The target is an NYN domain-containing protein from Litoreibacter.

Target sequence: MHVQIDGSNVMYWGGEPPTLDPVIGAIEVLMERGIVPHVVFDANVGHVVFKGSKRADELAQMLKIPAAQVSIVDKGSQADRHLLSAARAEGGQVVSNDLFRDWAKTFPEVRRKGHLIHGGYHKGKLWLDFDGSRPRAAKTRRRKSR

Starting minibinder: QGLSPAEVQREVARLERLLAEARERNDPELYRRALREVRELFTNPDLPVDVQAKFFEVLMAAVRAAARQ

A model of the two together, with the target as the first chain:
């Protein structure tokens, strides 16, 4: 089973400034369950987290997964399309607190219960809601890429 | 400092065997140590991407086997 992680969203789950720590935590939760993680970032990740560009292999080393499991996409809208397309191709779910409302016409599966795995921190521990049992999250800030 | 194809196959077999032994013996220290070795290999940027993928699958297969009991 393969799951796509919306890296550009998850990196903000610990607040601002964004860090890789929530992404690392999500990877660990997935791998403990035998789920193959994939992470998608837009190109802004290097600048907002590290004050400089980062390659996918550099991020993979920090995330402790193979480089093939990390994708960097030039623009945020292209990153969202890549993420949702990859999930569709694998028959898998997406880890994100974004509702992807702008994509619901092209990817109606984002409205299906359980397709989007919501998560966050509770008492300092990262959690993922695989079955949709938790209350719906507060509105997710929508990213724009030019 | 890469591994030859024969060395890759030997390391894959060795680590698969260690993980299987750790599971059968219920030996958590051996299990953690073998997983750490596997993780170091699939995160090593000096190894080819296809070699990293082989070791990542060693880890994922072991985790799935442990989940099945």
């Amino acid at each position: 089973m393969h799951v796509q992680i919306d890296g550009s969203n998850v990196m903000y789950w610990g607040g601002e400034p964004p860090t890789l720590d929530p992404v690392i935590g999500a990877i660990e939760v997935l791998m403990e369950r035998g789920i193959v993680p994939h992470v998608v970032f837009d190109a802004n990740v290097g600048h907002v987290v590290f004050k400089g560009s980062k390659r996918a292999d550099e991020l993979a080393q920090m995330l402790k997964i193979p480089a093939a499991q990390v994708s960097i996409v030039d623009k945020g809208s292209q990153a969202d399309r890549h993420l949702l397309s990859a999930a569709r191709a694998e028959g898998g779910q997406v880890v994100s607190n974004d509702l992807f409302r702008d994509w619901a016409k092209t990817f109606p599966e984002v409205r299906r219960k359980g397709h989007l795995i919501h998560g966050g921190y509770h008492k300092g521990k990262l959690w993922l809601d695989f079955d949709g049992s938790r209350p719906r999250a507060a509105k997710t800030r929508r990213r724009k890429s030019r | 400092q890469g591994l030859s194809p024969a060395e890759v196959q030997r390391e894959v077999a060795r680590l698969e065997r260690l993980l299987a032994e750790a599971r059968e013996r219920n030996d958590p220290e051996l299990y953690r140590r073998a997983l750490r070795e596997v993780r170091e290999l699939f995160t090593n940027p000096d190894l080819p991407v296809d070699v990293q993928a082989k070791f990542f699958e060693v880890l994922m297969a072991a985790v799935r086997a442990a989940a099945r009991q």

All structures and changes in binding described here are computed predictions, not laboratory measurements.

The starting design is the first template, the design each candidate is made from and compared with. Its Arg64, on helix 3, lies against target Gly34 and hydrogen-bonds to that residue's backbone. Arg64Phe is evaluated, and the resulting candidate is a far looser predicted binder than the template. No reliable binding arrangement emerges, possibly because a phenyl ring cannot supply the hydrogen bond.

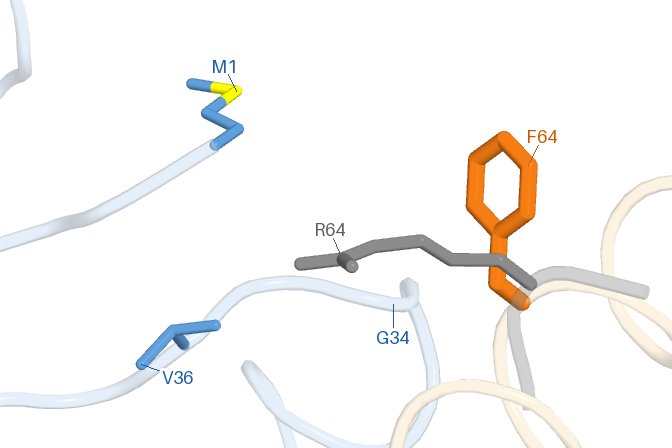
Arg64Phe is shown with the old side chain in gray, the new one in orange, and target Met1, Gly34 and Val36 in blue. In every panel, a dashed line is a polar contact in that particular model; the description keeps to bonds found in a majority of the models.

Arg39Tyr replaces a helix 2 arginine that rests against target Lys64 and hydrogen-bonds to its backbone. With this substitution present, the binder's hold is predicted to loosen sharply. The candidate cannot be placed on the target with confidence. A rigid ring may be unable to reach the backbone as flexible arginine does.

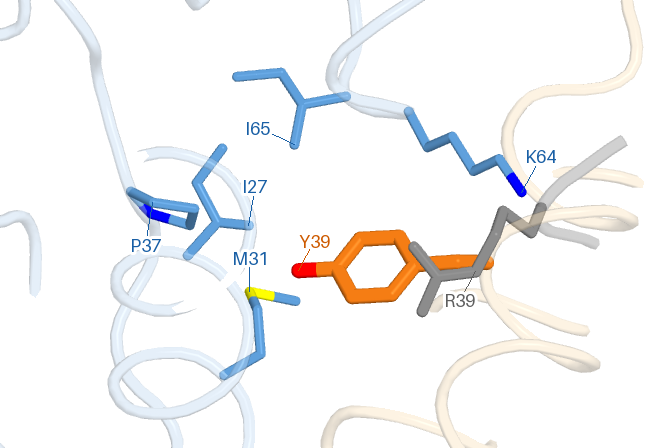
Arg39Tyr is shown with target Ile27, Met31, Pro37, Lys64 and Ile65.

Arg64Leu puts an aliphatic side chain in place of the arginine bonded to target Gly34. For this candidate, we expect binding far weaker than the template's. Its position on the target is uncertain. Leucine, like phenylalanine, lacks a side-chain hydrogen-bond donor, which suggests that hydrophobic contact alone is insufficient here.

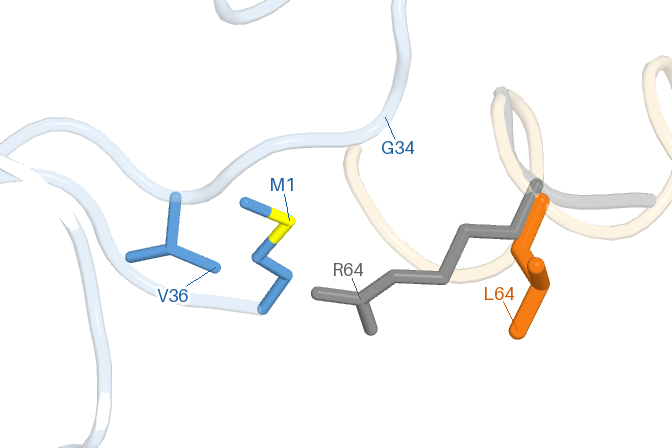
Arg64Leu is laid onto the template's pose beside target Met1, Gly34 and Val36.

Val63Ala shortens a helix 3 residue that touches target Glu32. The resulting candidate is modelled as a much looser binder than the template. No dependable complex is obtained. Although alanine suits helices, it may be too small to cover the nonpolar part of the glutamate.

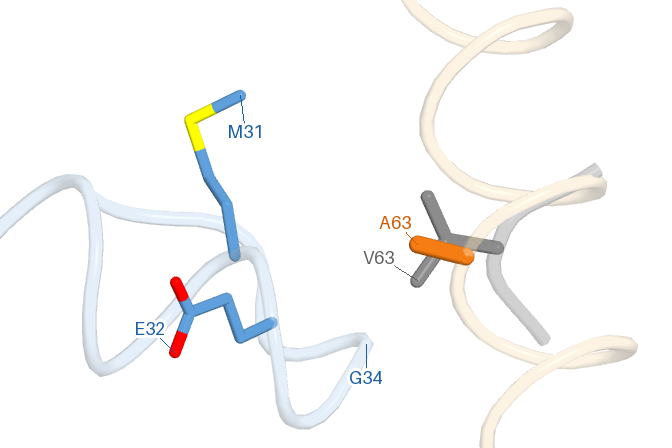
Val63Ala is shown with target Met31, Glu32 and Gly34.

Pro5Ala and Phe42Arg are introduced together. Binder Pro5, on helix 1, has no stable target contact, while Phe42, on helix 2, sits against target Ile65 and Pro66. With both substitutions present, the predicted hold loosens greatly. The binding geometry is unresolved. A charge beside these nonpolar residues is a plausible cause, but the effect of Pro5Ala cannot be separated out.

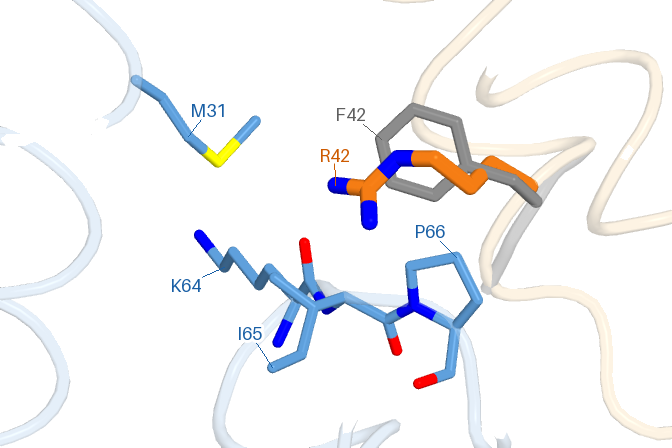
Phe42Arg is laid onto the template's pose beside target Met31, Lys64, Ile65 and Pro66.

Phe42Tyr adds a hydroxyl to the ring that meets target Ile65 and Pro66. For this candidate, we expect weaker binding than the template's. Its contacts cannot be assigned reliably, though added bulk and polarity may both fit poorly against this nonpolar patch.

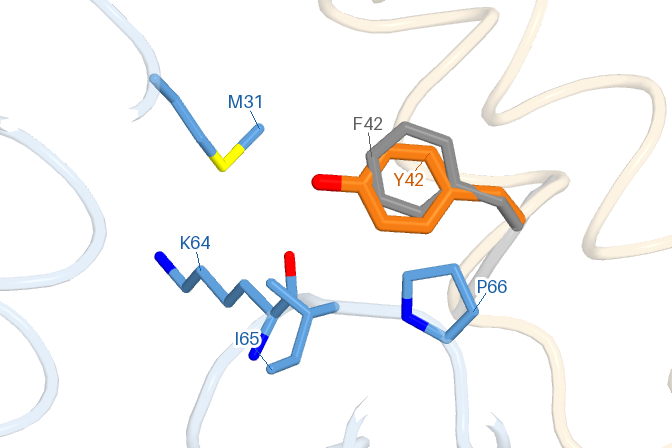
Phe42Tyr is laid onto the template's pose beside target Met31, Lys64, Ile65 and Pro66.

Phe42Ala removes the same ring from its place against target Ile65 and Pro66. The resulting candidate is a far tighter predicted binder than the template. Binder Ala42 only grazes target Pro66, but binder Arg39 gains a salt bridge to target Glu28, and both Arg39 and Leu59 of the binder now meet target Met31. The ring probably obstructed a closer fit, consistent with the results for bulky tyrosine and arginine. Phe42Ala is carried forward in the new template.

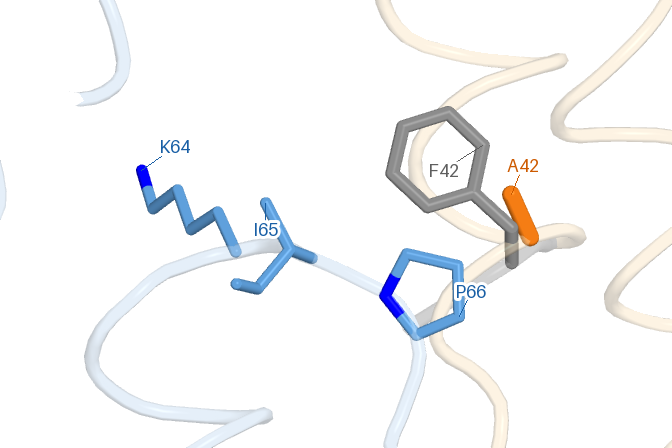
Phe42Ala is shown with target Lys64, Ile65 and Pro66.

Arg39Leu is combined with Phe56Glu. Binder Arg39 now pairs with target Glu28, touches Met31 and Lys64, and bonds to the Lys64 backbone. Binder Phe56, on helix 3, contacts target Met31, Pro66 and Gln69. With this pair present, the hold is expected to loosen severely. No trustworthy placement results. Losing the salt bridge or putting a charge into a largely nonpolar site could each account for this.

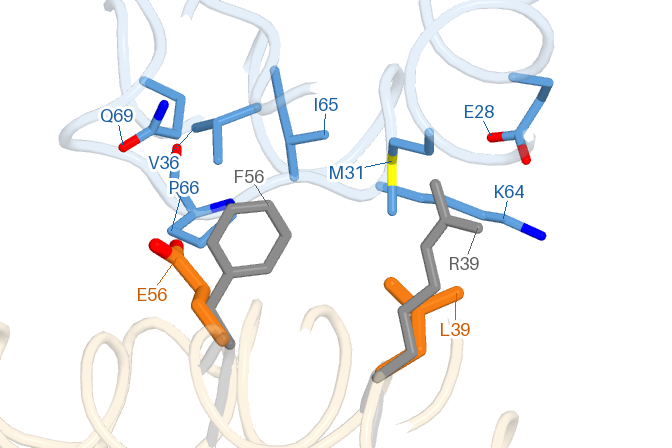
Arg39Leu and Phe56Glu are laid onto the template's pose near target Glu28, Met31, Lys64, Pro66 and Gln69.

Pro45Tyr and Met60Asn alter a loop proline touching target Gln61 and a helix 3 methionine lying across target Met31, Gly34, Ile35 and Val36. For this candidate, we expect much weaker binding than the template's. The complex is poorly defined. Short, polar asparagine seems ill suited to this hydrophobic surface, although the loop change may also contribute.

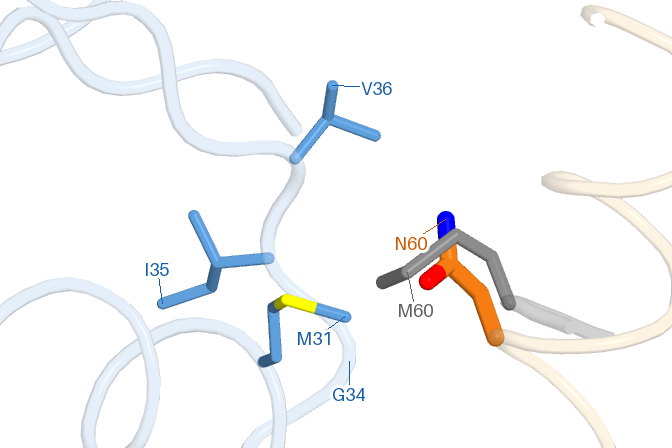
Met60Asn is laid onto the template's pose beside target Met31, Gly34, Ile35 and Val36.

Met60Ala alone trims the side chain that spans target Met31, Gly34, Ile35 and Val36. The resulting candidate is computed to be a far looser binder than the template. It has no well-supported position on the target. Methionine's long nonpolar chain probably fills space that neither alanine nor asparagine can.

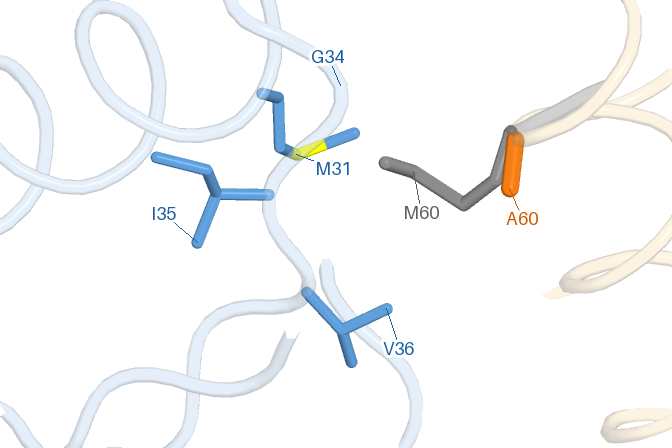
Met60Ala is laid onto the template's pose beside target Met31, Gly34, Ile35 and Val36.

Arg64Glu reverses the charge of the residue bonded to the backbone of target Gly34. With glutamate present, the predicted hold loosens sharply. The binder shifts, and its Glu64 only brushes target Val36. Binder Tyr31 bonds to the backbone of target Met31, and binder Tyr31 and Arg32 meet target Glu32. Meanwhile, binder Arg39, Thr43 and Pro45 lose contact with target Met31, Ile65 and Gln61, respectively. Like phenylalanine and leucine, glutamate cannot donate arginine's hydrogen bond, which may help keep the binder in register.

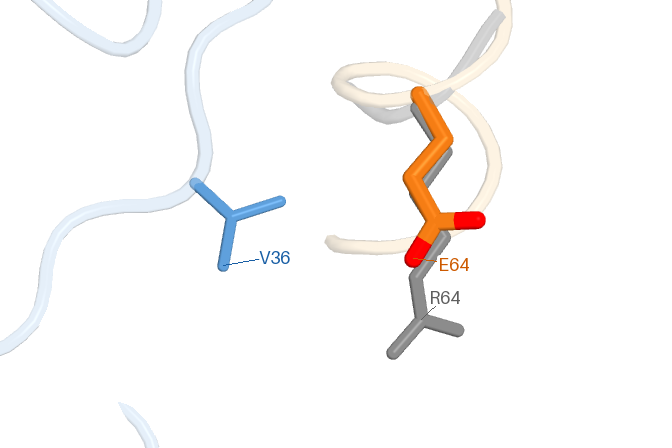
Arg64Glu is shown near target Val36, with the old binder laid onto the new pose.

Thr43Arg enlarges a helix 2 residue nestled against target Lys64, Ile65 and Pro66. For this candidate, we expect binding far weaker than the template's. Its placement is unreliable. Arginine may crowd the site, and its positive charge may be unfavorable beside the target lysine.

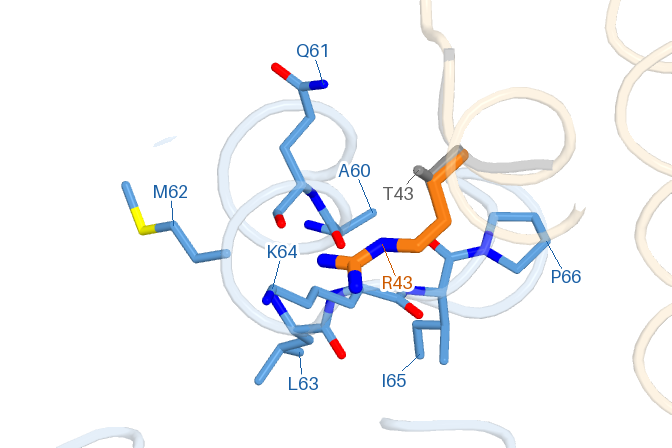
Thr43Arg is laid onto the template's pose beside the target stretch from Ala60 to Pro66.

Pro45Ala and Gln52Asn change the loop residue against target Gln61 and a helix 3 residue in faint contact with target Pro66 and Ala67. The resulting candidate is a much looser predicted binder than the template. No clear binding mode is found, and the modest original contacts do not explain so large a loss. Proline may shape the loop, but neither substitution is tested alone.

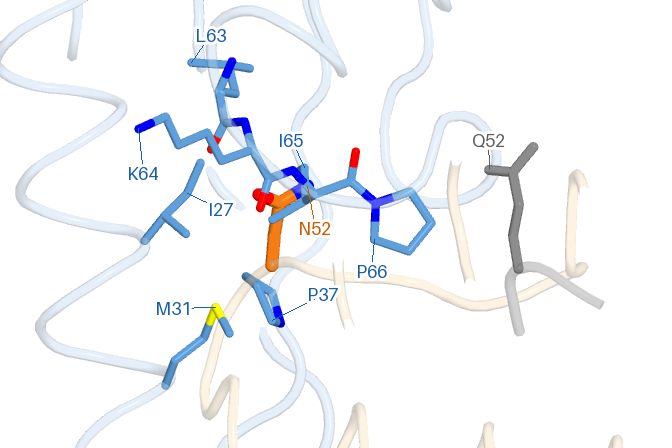
Gln52Asn is laid onto the template's pose with target residues including Met31, Lys64, Ile65 and Pro66.

Phe56Ile exchanges the ring against target Met31, Pro66 and Gln69 for a branched aliphatic group. With isoleucine present, the hold is predicted to loosen greatly. The binder adopts a different pose, with its Ile56 against target Lys64. The original site appears to need the ring's reach or flat shape as well as its hydrophobicity.

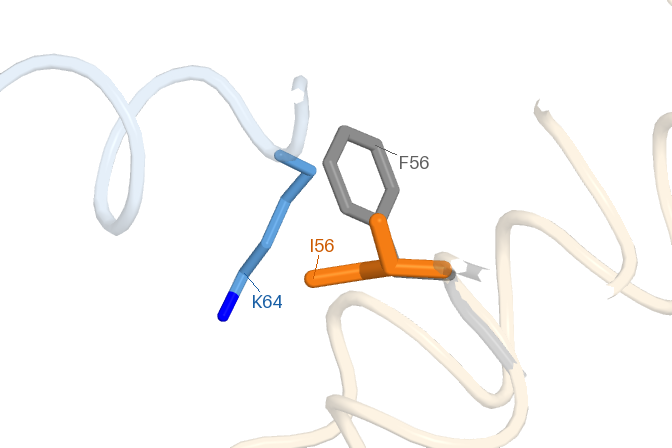
Phe56Ile is shown near target Lys64, with the old binder laid onto the new pose.

Gln9Arg changes a helix 1 residue that makes no lasting contact with the target. For this candidate, we expect binding on par with the template's. The arginine also has no stable target partner, which probably explains why the added charge matters little. The substitution is not carried forward.

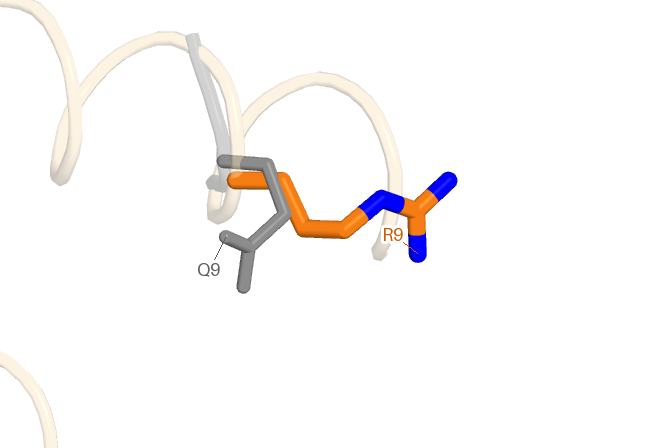
Gln9Arg is shown with no target residue close enough to be drawn.

Val38Leu and Leu59Val alter a helix 2 residue without stable target contact and a helix 3 residue resting on target Met31. The resulting candidate is a tighter predicted binder than the template. Binder Leu38 remains off the interface, and Val59 only skims target Met31. However, binder Thr43 gains contact with target Ala60 and Gln61, and binder Phe56 with target Pro37. The helices may settle more closely against the target, although neither substitution can be credited alone. Both join Phe42Ala in the template.

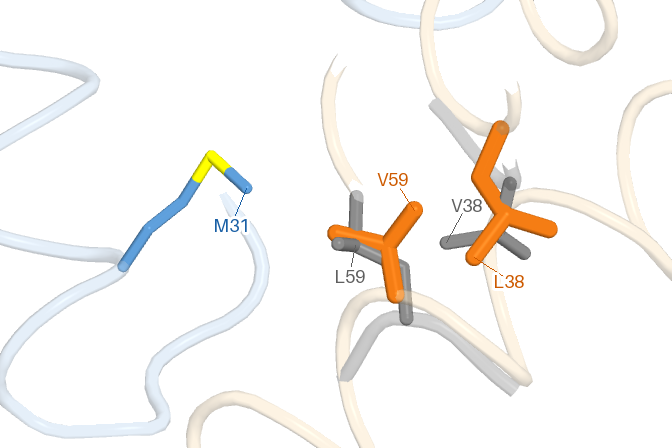
Leu59Val and Val38Leu are shown with target Met31.

Arg39Ile is paired with Val49Asp. Binder Arg39 bridges to target Glu28, contacts Met31 and Lys64, and bonds to the Lys64 backbone, while binder Val49, on helix 3, lightly contacts target Ala68. With both substitutions present, the hold is expected to loosen drastically. The bound arrangement is uncertain. Isoleucine can make neither of arginine's polar interactions, a likely cause, though the new aspartate may add to the loss.

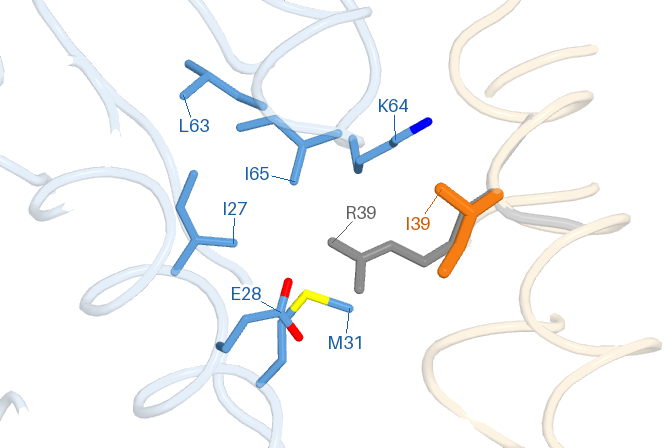
Arg39Ile is laid onto the template's pose near target Ile27, Glu28, Met31 and Lys64.

The best design overall carries Val38Leu, Phe42Ala and Leu59Val. It is predicted to bind far more tightly than the starting design, and its interface is modelled with confidence.

Final sequence: QGLSPAEVQREVARLERLLAEARERNDPELYRRALRELRELATNPDLPVDVQAKFFEVVMAAVRAAARQ

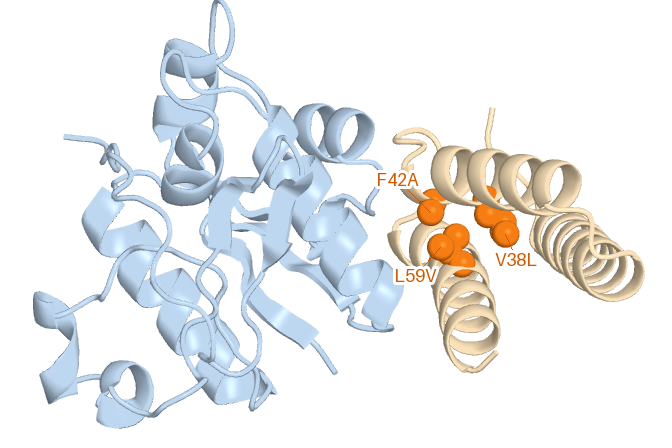
The final complex is shown with the target in pale blue, the binder in pale orange, and side chains that differ from the start as orange spheres.

The predictions favor a binder whose helices 2 and 3 cover the nonpolar surface around target Met31, Ile65 and Pro66, with aromatic Phe56 and long, hydrophobic Met60 at the center. Arginine is favored at binder position 39, where it reaches target Glu28 and the Lys64 backbone, and at binder position 64, where it bonds to the target Gly34 backbone. Compact Thr43 and nonpolar Val63 add to the binder's contact surface, as does Pro45, though the evidence for proline comes only from paired substitutions.

Small alanine is favored at binder position 42, and Leu38 with Val59 is favored as a pair, so a residue that touches the target less can accompany a better predicted fit overall. The predictions argue against bulky side chains at binder position 42, a long charged one at 43, smaller ones at 56, 60 or 63, and the loss of either hydrogen-bonding arginine.